Engineer: The target is a UvrD-like helicase C-terminal domain-containing protein from Actinomycetes: MRSSGIVPWDLAVTPTALTDATVQAVQRLQQRWSSGTVGVIAPEARIAGLRAALNSVPVLTATQFKGLEWDATVLVDPDGIAGEPRGWNGLYVALTRCTQELGQIRVV

The starting nanobody is: QVQLVESGGGLVQAGGSLRLSCAASGSVSSIMATGWYRQAPGKERELVAAIRSKDGRTYYADSVKGRFTISRDNAKNTVYLQMNSLKPEDTAVYYCAAIDRTSLKIYWGQGTQVTVSS

This is the structural model for those sequences.
Amino acid sequence: MRSSGIVPWDLAVTPTALTDATVQAVQRLQQRWSSGTVGVIAPEARIAGLRAALNSVPVLTATQFKGLEWDATVLVDPDGIAGEPRGWNGLYVALTRCTQELGQIRVV
Amino acid sequence: QVQLVESGGGLVQAGGSLRLSCAASGSVSSIMATGWYRQAPGKERELVAAIRSKDGRTYYADSVKGRFTISRDNAKNTVYLQMNSLKPEDTAVYYCAAIDRTSLKIYWGQGTQVTVSS
């Protein structure tokens, strides 16, 4: 449950737009939560590319996330996360542990 | 909204088999993944098996690998858990859960009791 009252948001992008969309989303979240924590959860295959573009926030797999609580979380490619070993558990934890704002960026 | 209804639980002797069903209704096209959890008295709820809607990729907990099989019938919007070689340790309430892609909500069924007697 998120105390902010912000409804989780959903953005669908093409594969080539994914990294830029994630950078823009993180920048907006860092401004909104300037005294808080912002992070990204993504499938393992996307981690290196996202970390190369995002050096100011943690970028983790769902299993690496393991019980952290961030003020804002961006789920990148949740279908990809769900296809990983233990990805279902990681999605469950991510969906239940974000305290203020949750959003996703889906690849179509 | 998504509604989930479990069925197929009951009493079975060790070594026996049961098949659980999870019928989904409502906004079923938005379900990203469906899973089965179980909770025994005094224990934490644990994930047993899950299946991704997009391509049917599956996950199994180590304690059930080789004995349980999750599958999906897309025409019926139903996910099954075939439980073979049942052990008393499998005794629990089994819950179906689904993640909605667009709202990011997790929907739960009411649960079905499985009791394995020795």

Analyst: The structures and binding effects described here may be plausible, but they are computed, not measured.

Engineer: Numbering each chain sequentially, what do the nanobody mutations Arg52Trp in CDR2 and Ile106Met in CDR3 do?

Analyst: This candidate comes out behind in the prediction. In the parent, Arg52 hydrogen-bonds to the backbone of target Asp79, and Ile106 rests against target Tyr92 and Leu95. The candidate has no reliable placement, so losing those contacts is only a possible cause.

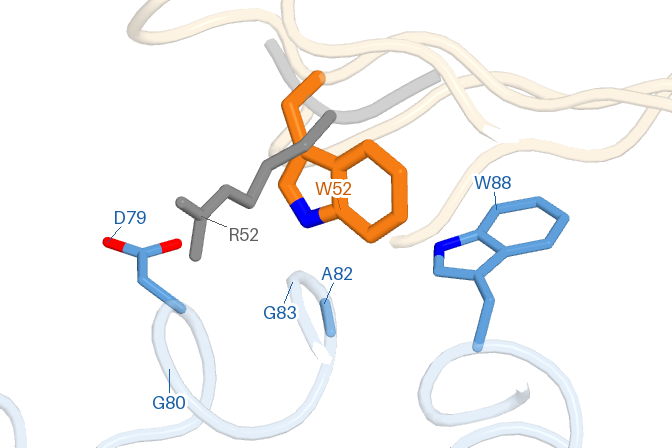
Arg52Trp is shown near target Asp79, Ala82 and Gly83, with the old side chain gray, the new one orange and target residues blue. In every panel, a dashed line is a polar contact in that particular model; some don't hold up in repeat predictions, and the text doesn't count them.

Engineer: What about Arg101Gly with Leu104Val, both in CDR3?

Analyst: Computed binding goes down sharply. The parent's Arg101 forms a salt bridge with target Asp79 and a backbone hydrogen bond to target Gln104, while its Leu104 meets target Leu95, Leu102 and Gln104. The new pose is uncertain, but glycine cannot supply the charge, and valine has less reach.

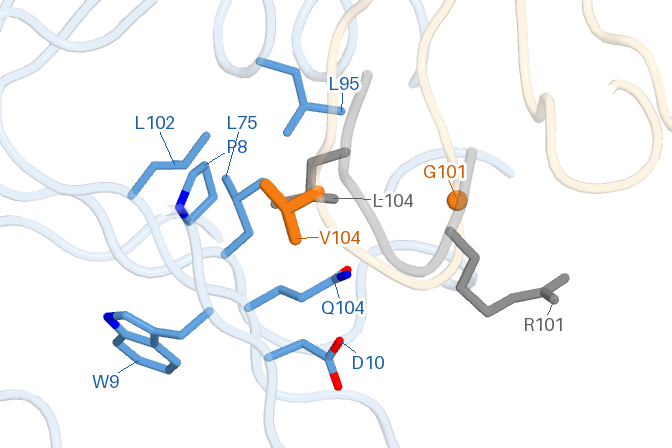
Leu104Val and Arg101Gly appear with target Leu95, Leu102 and Gln104.

Engineer: And Gly35Ser in CDR1 with Ile106Pro?

Analyst: That is a large predicted loss, with no dependable pose. Binder Gly35 only grazes target Trp88. Proline might distort CDR3 and give up isoleucine's packing against target Tyr92 and Leu95, though either mutation could be responsible.

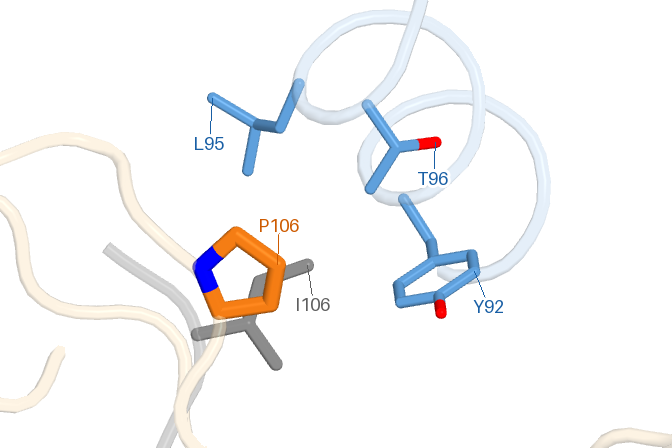
Ile106Pro is drawn beside target Tyr92, Leu95 and Thr96.

Engineer: How do Ile99Tyr and Arg101Asn fare in CDR3?

Analyst: They fall behind in the prediction. The parent's Ile99 sits on a hydrophobic patch of target Trp88, Leu91 and Leu95. The new contacts are unresolved, but tyrosine may crowd that patch, and neutral asparagine cannot form a salt bridge.

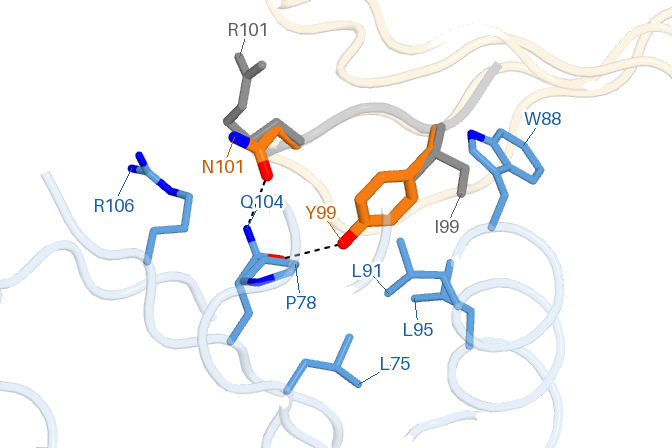
Ile99Tyr and Arg101Asn are shown with target Trp88, Leu91, Leu95 and Gln104.

Engineer: What happens with Ala33Phe in CDR1 and Leu104Tyr?

Analyst: Computed binding goes far down. Binder Ala33 lies against target Trp88, and binder Leu104 against target leucines. Aromatic rings may be too bulky at either spot, though there is no trustworthy pose to confirm it.

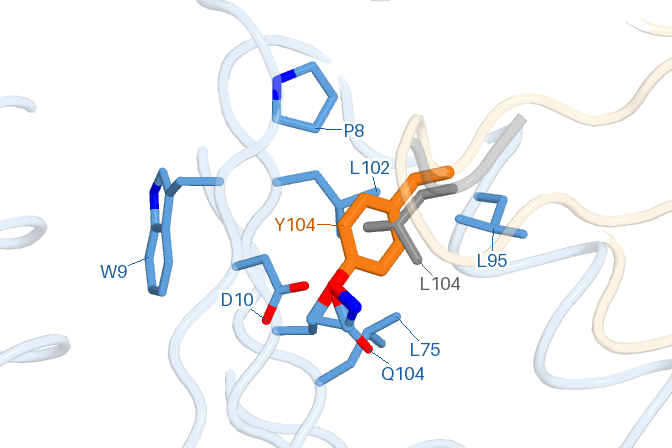
Leu104Tyr appears among target Pro8, Leu95 and Leu102.

Engineer: And Thr34Val in CDR1 with Arg101Trp?

Analyst: The predicted loss is large, and the placement unclear. Binder Thr34 hardly reaches target Trp88. Tryptophan cannot replace arginine's charge pairing with target Asp79, which seems the likelier cause.

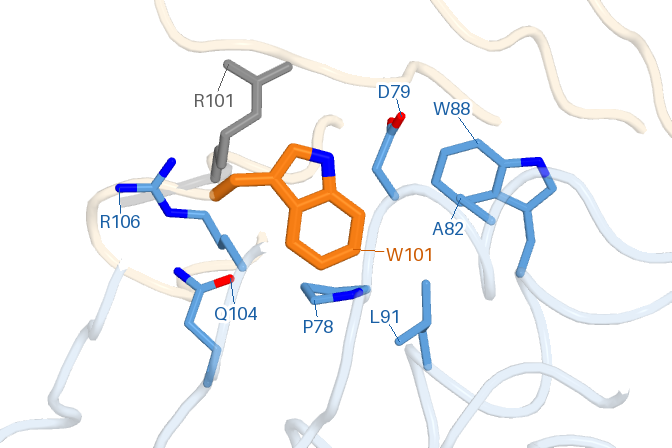
Arg101Trp is drawn with target Asp79, Gln104 and Arg106.

Engineer: What do Ile99Pro and Leu104Asp give?

Analyst: A candidate far behind in the prediction, with no settled pose. Both original side chains cover target Leu95. Proline may bend the loop, and burying aspartate's charge against leucines would probably be costly.

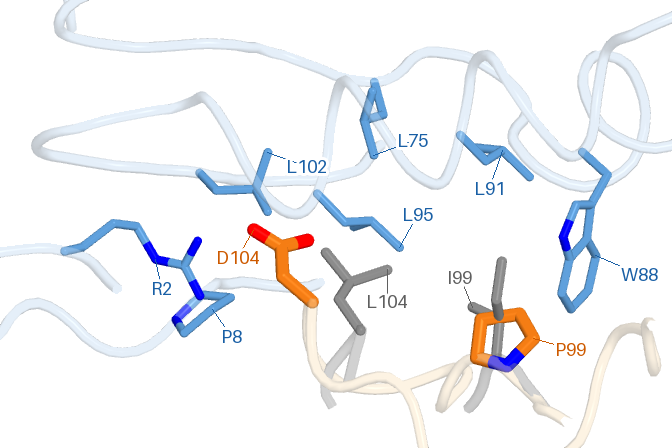
Leu104Asp and Ile99Pro are laid onto the parent's pose near target Trp88, Leu95 and Leu102.

Engineer: How about Arg52Pro with Leu104Ile?

Analyst: This is a predicted gain, and the candidate becomes the parent. Binder Pro52 still touches target Ala82 and Gly83 but lacks arginine's hydrogen bond, while binder Ile104 keeps leucine's partners and adds target Pro8. Binder Lys54 gains a salt bridge with target Asp79, binder Arg57 now bonds to target Gly83 backbone to backbone, and binder Leu47 loses target Asn89. Proline may help CDR2 settle differently, but neither mutation can take the credit alone.

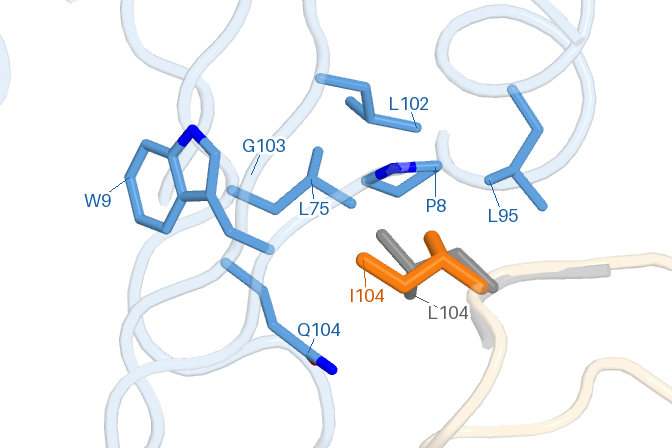
Leu104Ile is shown with target Pro8, Leu95, Leu102 and Gln104.

Engineer: On that parent, what do Gly56Glu in CDR2 and Arg101Lys do?

Analyst: Computed binding goes down steeply, and no reliable pose emerges. Lysine keeps the charge but may miss arginine's geometry at target Asp79. Alternatively, binder Gly56, which just brushes target Gly83, may allow a turn that glutamate cannot.

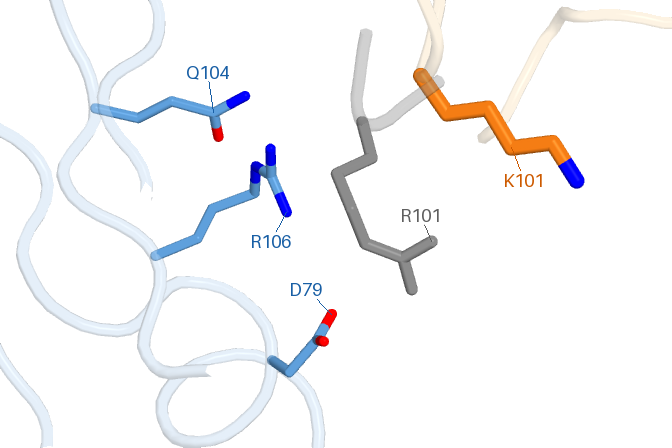
Arg101Lys appears beside target Asp79, Gln104 and Arg106.

Engineer: And Arg57Lys with Tyr59Pro, both in CDR2?

Analyst: They come out about level in the prediction, so the parent stays. Binder Lys57 keeps the backbone bond to target Gly83 and the contact with target Pro85. Binder Tyr59 only skims target Pro85, Arg86 and Asn89, and proline still skims the first, so there is perhaps little to lose.

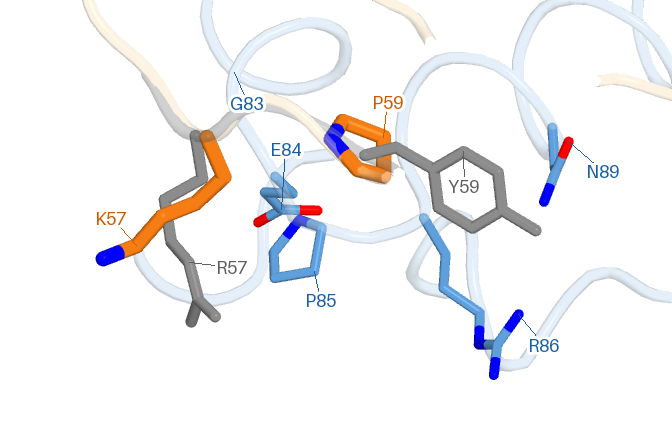
Arg57Lys and Tyr59Pro are drawn with target Gly83, Pro85 and Arg86.

Engineer: What about Ala33Gln with Arg57Pro?

Analyst: That is a predicted loss, in a different pose. Binder residue 33 leaves target Trp88 to hydrogen-bond with the backbone of target Ala12 and Thr14, and binder Pro57 lands on target Thr16. Glutamine may not fit the original site, or proline may disturb the backbone pairing with target Gly83.

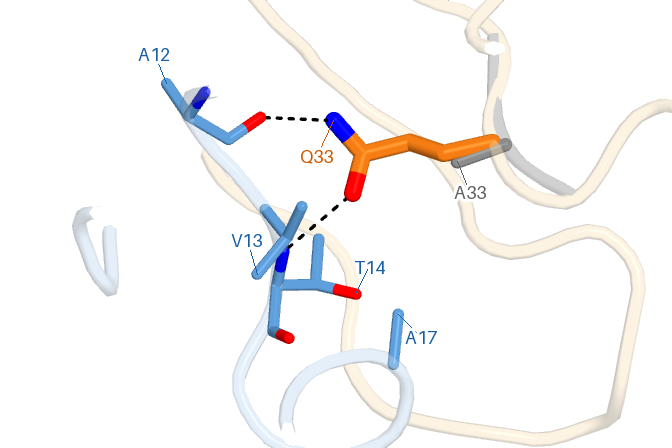
Ala33Gln is shown near target Ala12, Val13 and Thr14, with the parent laid onto the new pose.

Engineer: How do Thr34Leu and Tyr59Ser fare?

Analyst: They come out far behind in the prediction, without a dependable placement. Both original residues make only marginal contact with the target, so the contacts do not explain this result.

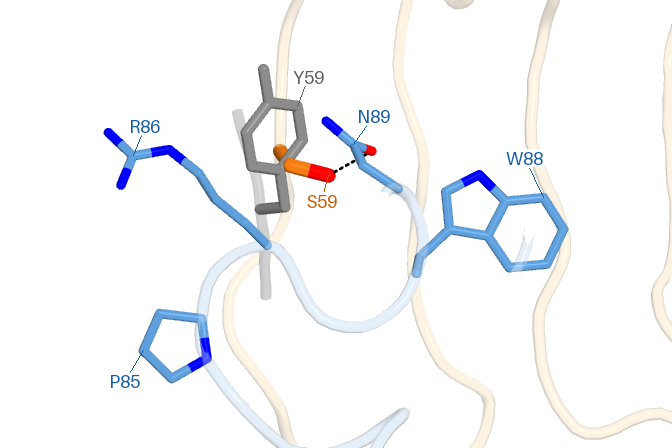
Tyr59Ser appears with target Pro85, Arg86 and Asn89.

Engineer: And Gly35Trp with Pro52Gln?

Analyst: The pair gives a large predicted loss. The pose is uncertain, but tryptophan may not fit where glycine sits beside target Trp88, and glutamine may lose proline's fit against target Ala82 and Gly83.

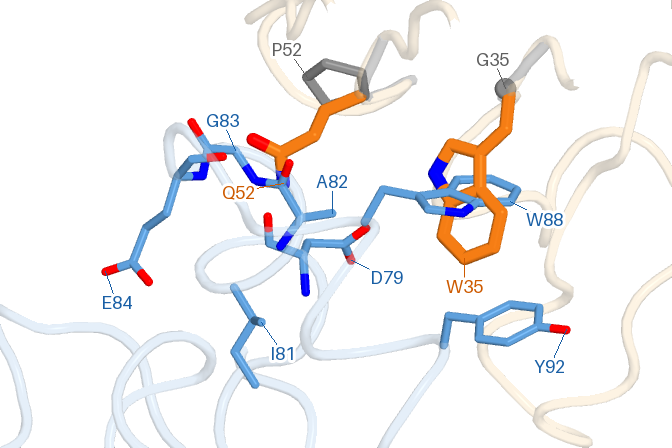
Pro52Gln and Gly35Trp are laid onto the parent's pose near target Ala82, Gly83 and Trp88.

Engineer: What follows from Pro52Arg with Arg57Ser?

Analyst: Computed binding goes down a long way, leaving the new contacts unresolved. Both parent residues touch the target loop around Gly83. Removing proline may loosen CDR2, but the starting nanobody has a defined pose with arginine there, so serine or the combination may matter too.

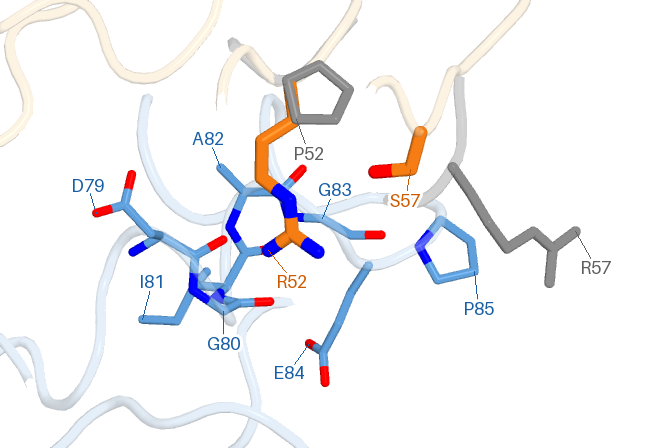
Pro52Arg and Arg57Ser are laid onto the parent's pose beside target Asp79, Gly83 and Pro85.

Engineer: What about Ala50Trp in CDR2 with Ile99Leu?

Analyst: This candidate lands far behind in the prediction and cannot be placed reliably. Binder Ala50 and Ile99 both touch target Trp88. The added tryptophan could take up the room that ring needs, and leucine's different branching may also fit poorly.

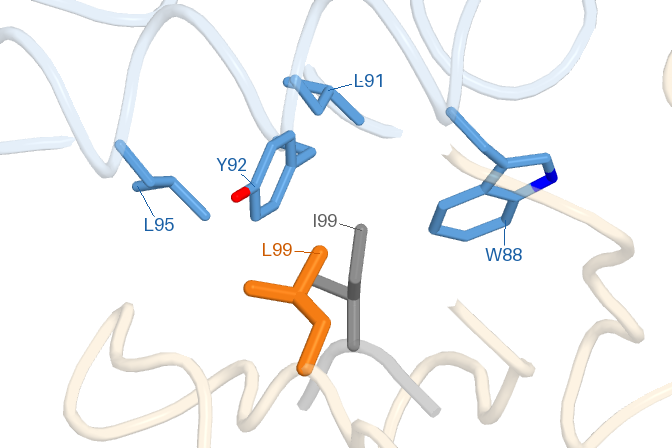
Ile99Leu is drawn with target Trp88, Leu91 and Leu95.

Engineer: And Arg57Val with the CDR3 mutation Ala98Ser?

Analyst: Computed binding goes up, and both mutations carry forward. Binder Val57 keeps the backbone bond to target Gly83 and still meets target Pro85, suggesting that a positive charge is unnecessary here. Binder Ser98, like alanine, only grazes target Trp88. These unchanged contacts do not explain the gain.

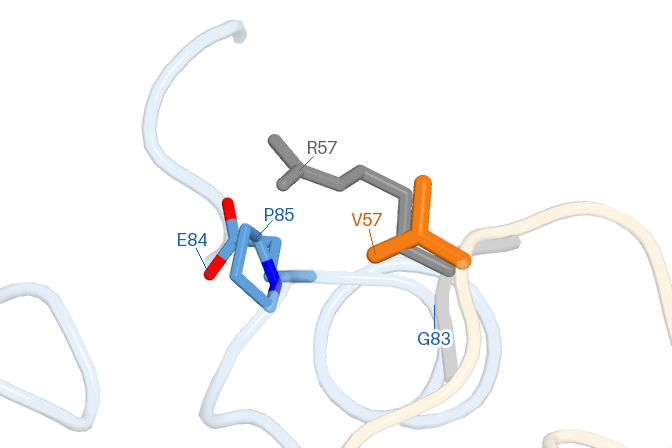
Arg57Val appears beside target Gly83, Glu84 and Pro85.

Engineer: What do Tyr59Trp and Ile104Leu do?

Analyst: They come out ahead in the prediction and are kept. Binder Trp59 lies against target Pro85 and Arg86, which tyrosine hardly reaches. Binder Leu104 retains target Pro8, Leu95 and Gln104 and adds target Leu102, which isoleucine no longer contacts in this parent. Fuller packing at either position could account for the gain.

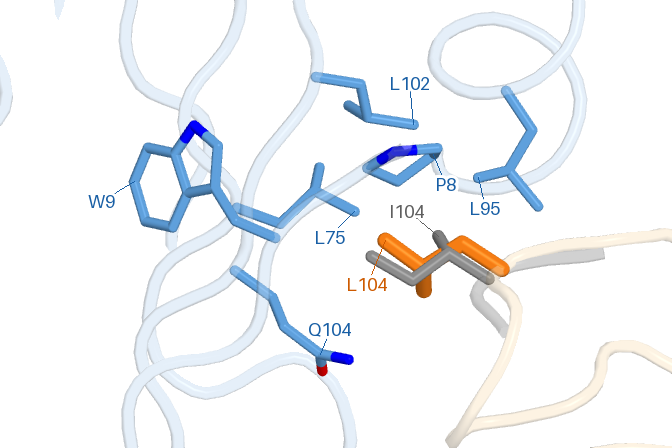
Ile104Leu is shown with target Pro8, Leu95, Leu102 and Gln104.

Engineer: Which design is best overall?

Analyst: That last candidate, which is far ahead of the start in the prediction. It carries Arg52Pro, Arg57Val, Tyr59Trp and Ala98Ser, with leucine restored at position 104: QVQLVESGGGLVQAGGSLRLSCAASGSVSSIMATGWYRQAPGKERELVAAIPSKDGVTWYADSVKGRFTISRDNAKNTVYLQMNSLKPEDTAVYYCASIDRTSLKIYWGQGTQVTVSS

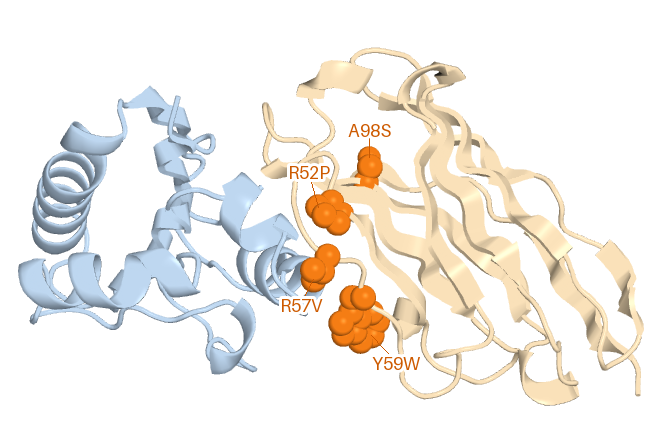
The final complex shows the target in pale blue and the binder in pale orange, with side chains that differ from the start as orange spheres.

Engineer: What does this target want from a binder?

Analyst: The predictions favor a close fit around target Trp88, made by the binder's small Ala33, Ala50 and Ala97, aliphatic Leu47 and Ile99, and hydrogen-bonding Tyr37. Aliphatic side chains at binder positions 99, 104 and 106 cover the neighboring target patch of Leu91, Tyr92, Leu95 and Leu102. Target Asp79 takes salt bridges from binder Arg101 and Lys54, with binder Met32 alongside. Along the target stretch from Ala82 to Arg86, the favored binder has proline at 52, a backbone hydrogen bond from 57 and tryptophan at 59.

They disfavor bulk at binder positions 33, 35 and 50, proline at 99 or 106, an acidic or aromatic residue at 104, and replacing Arg101, even with lysine. Every candidate pairs two mutations, so these preferences for single positions remain inferences.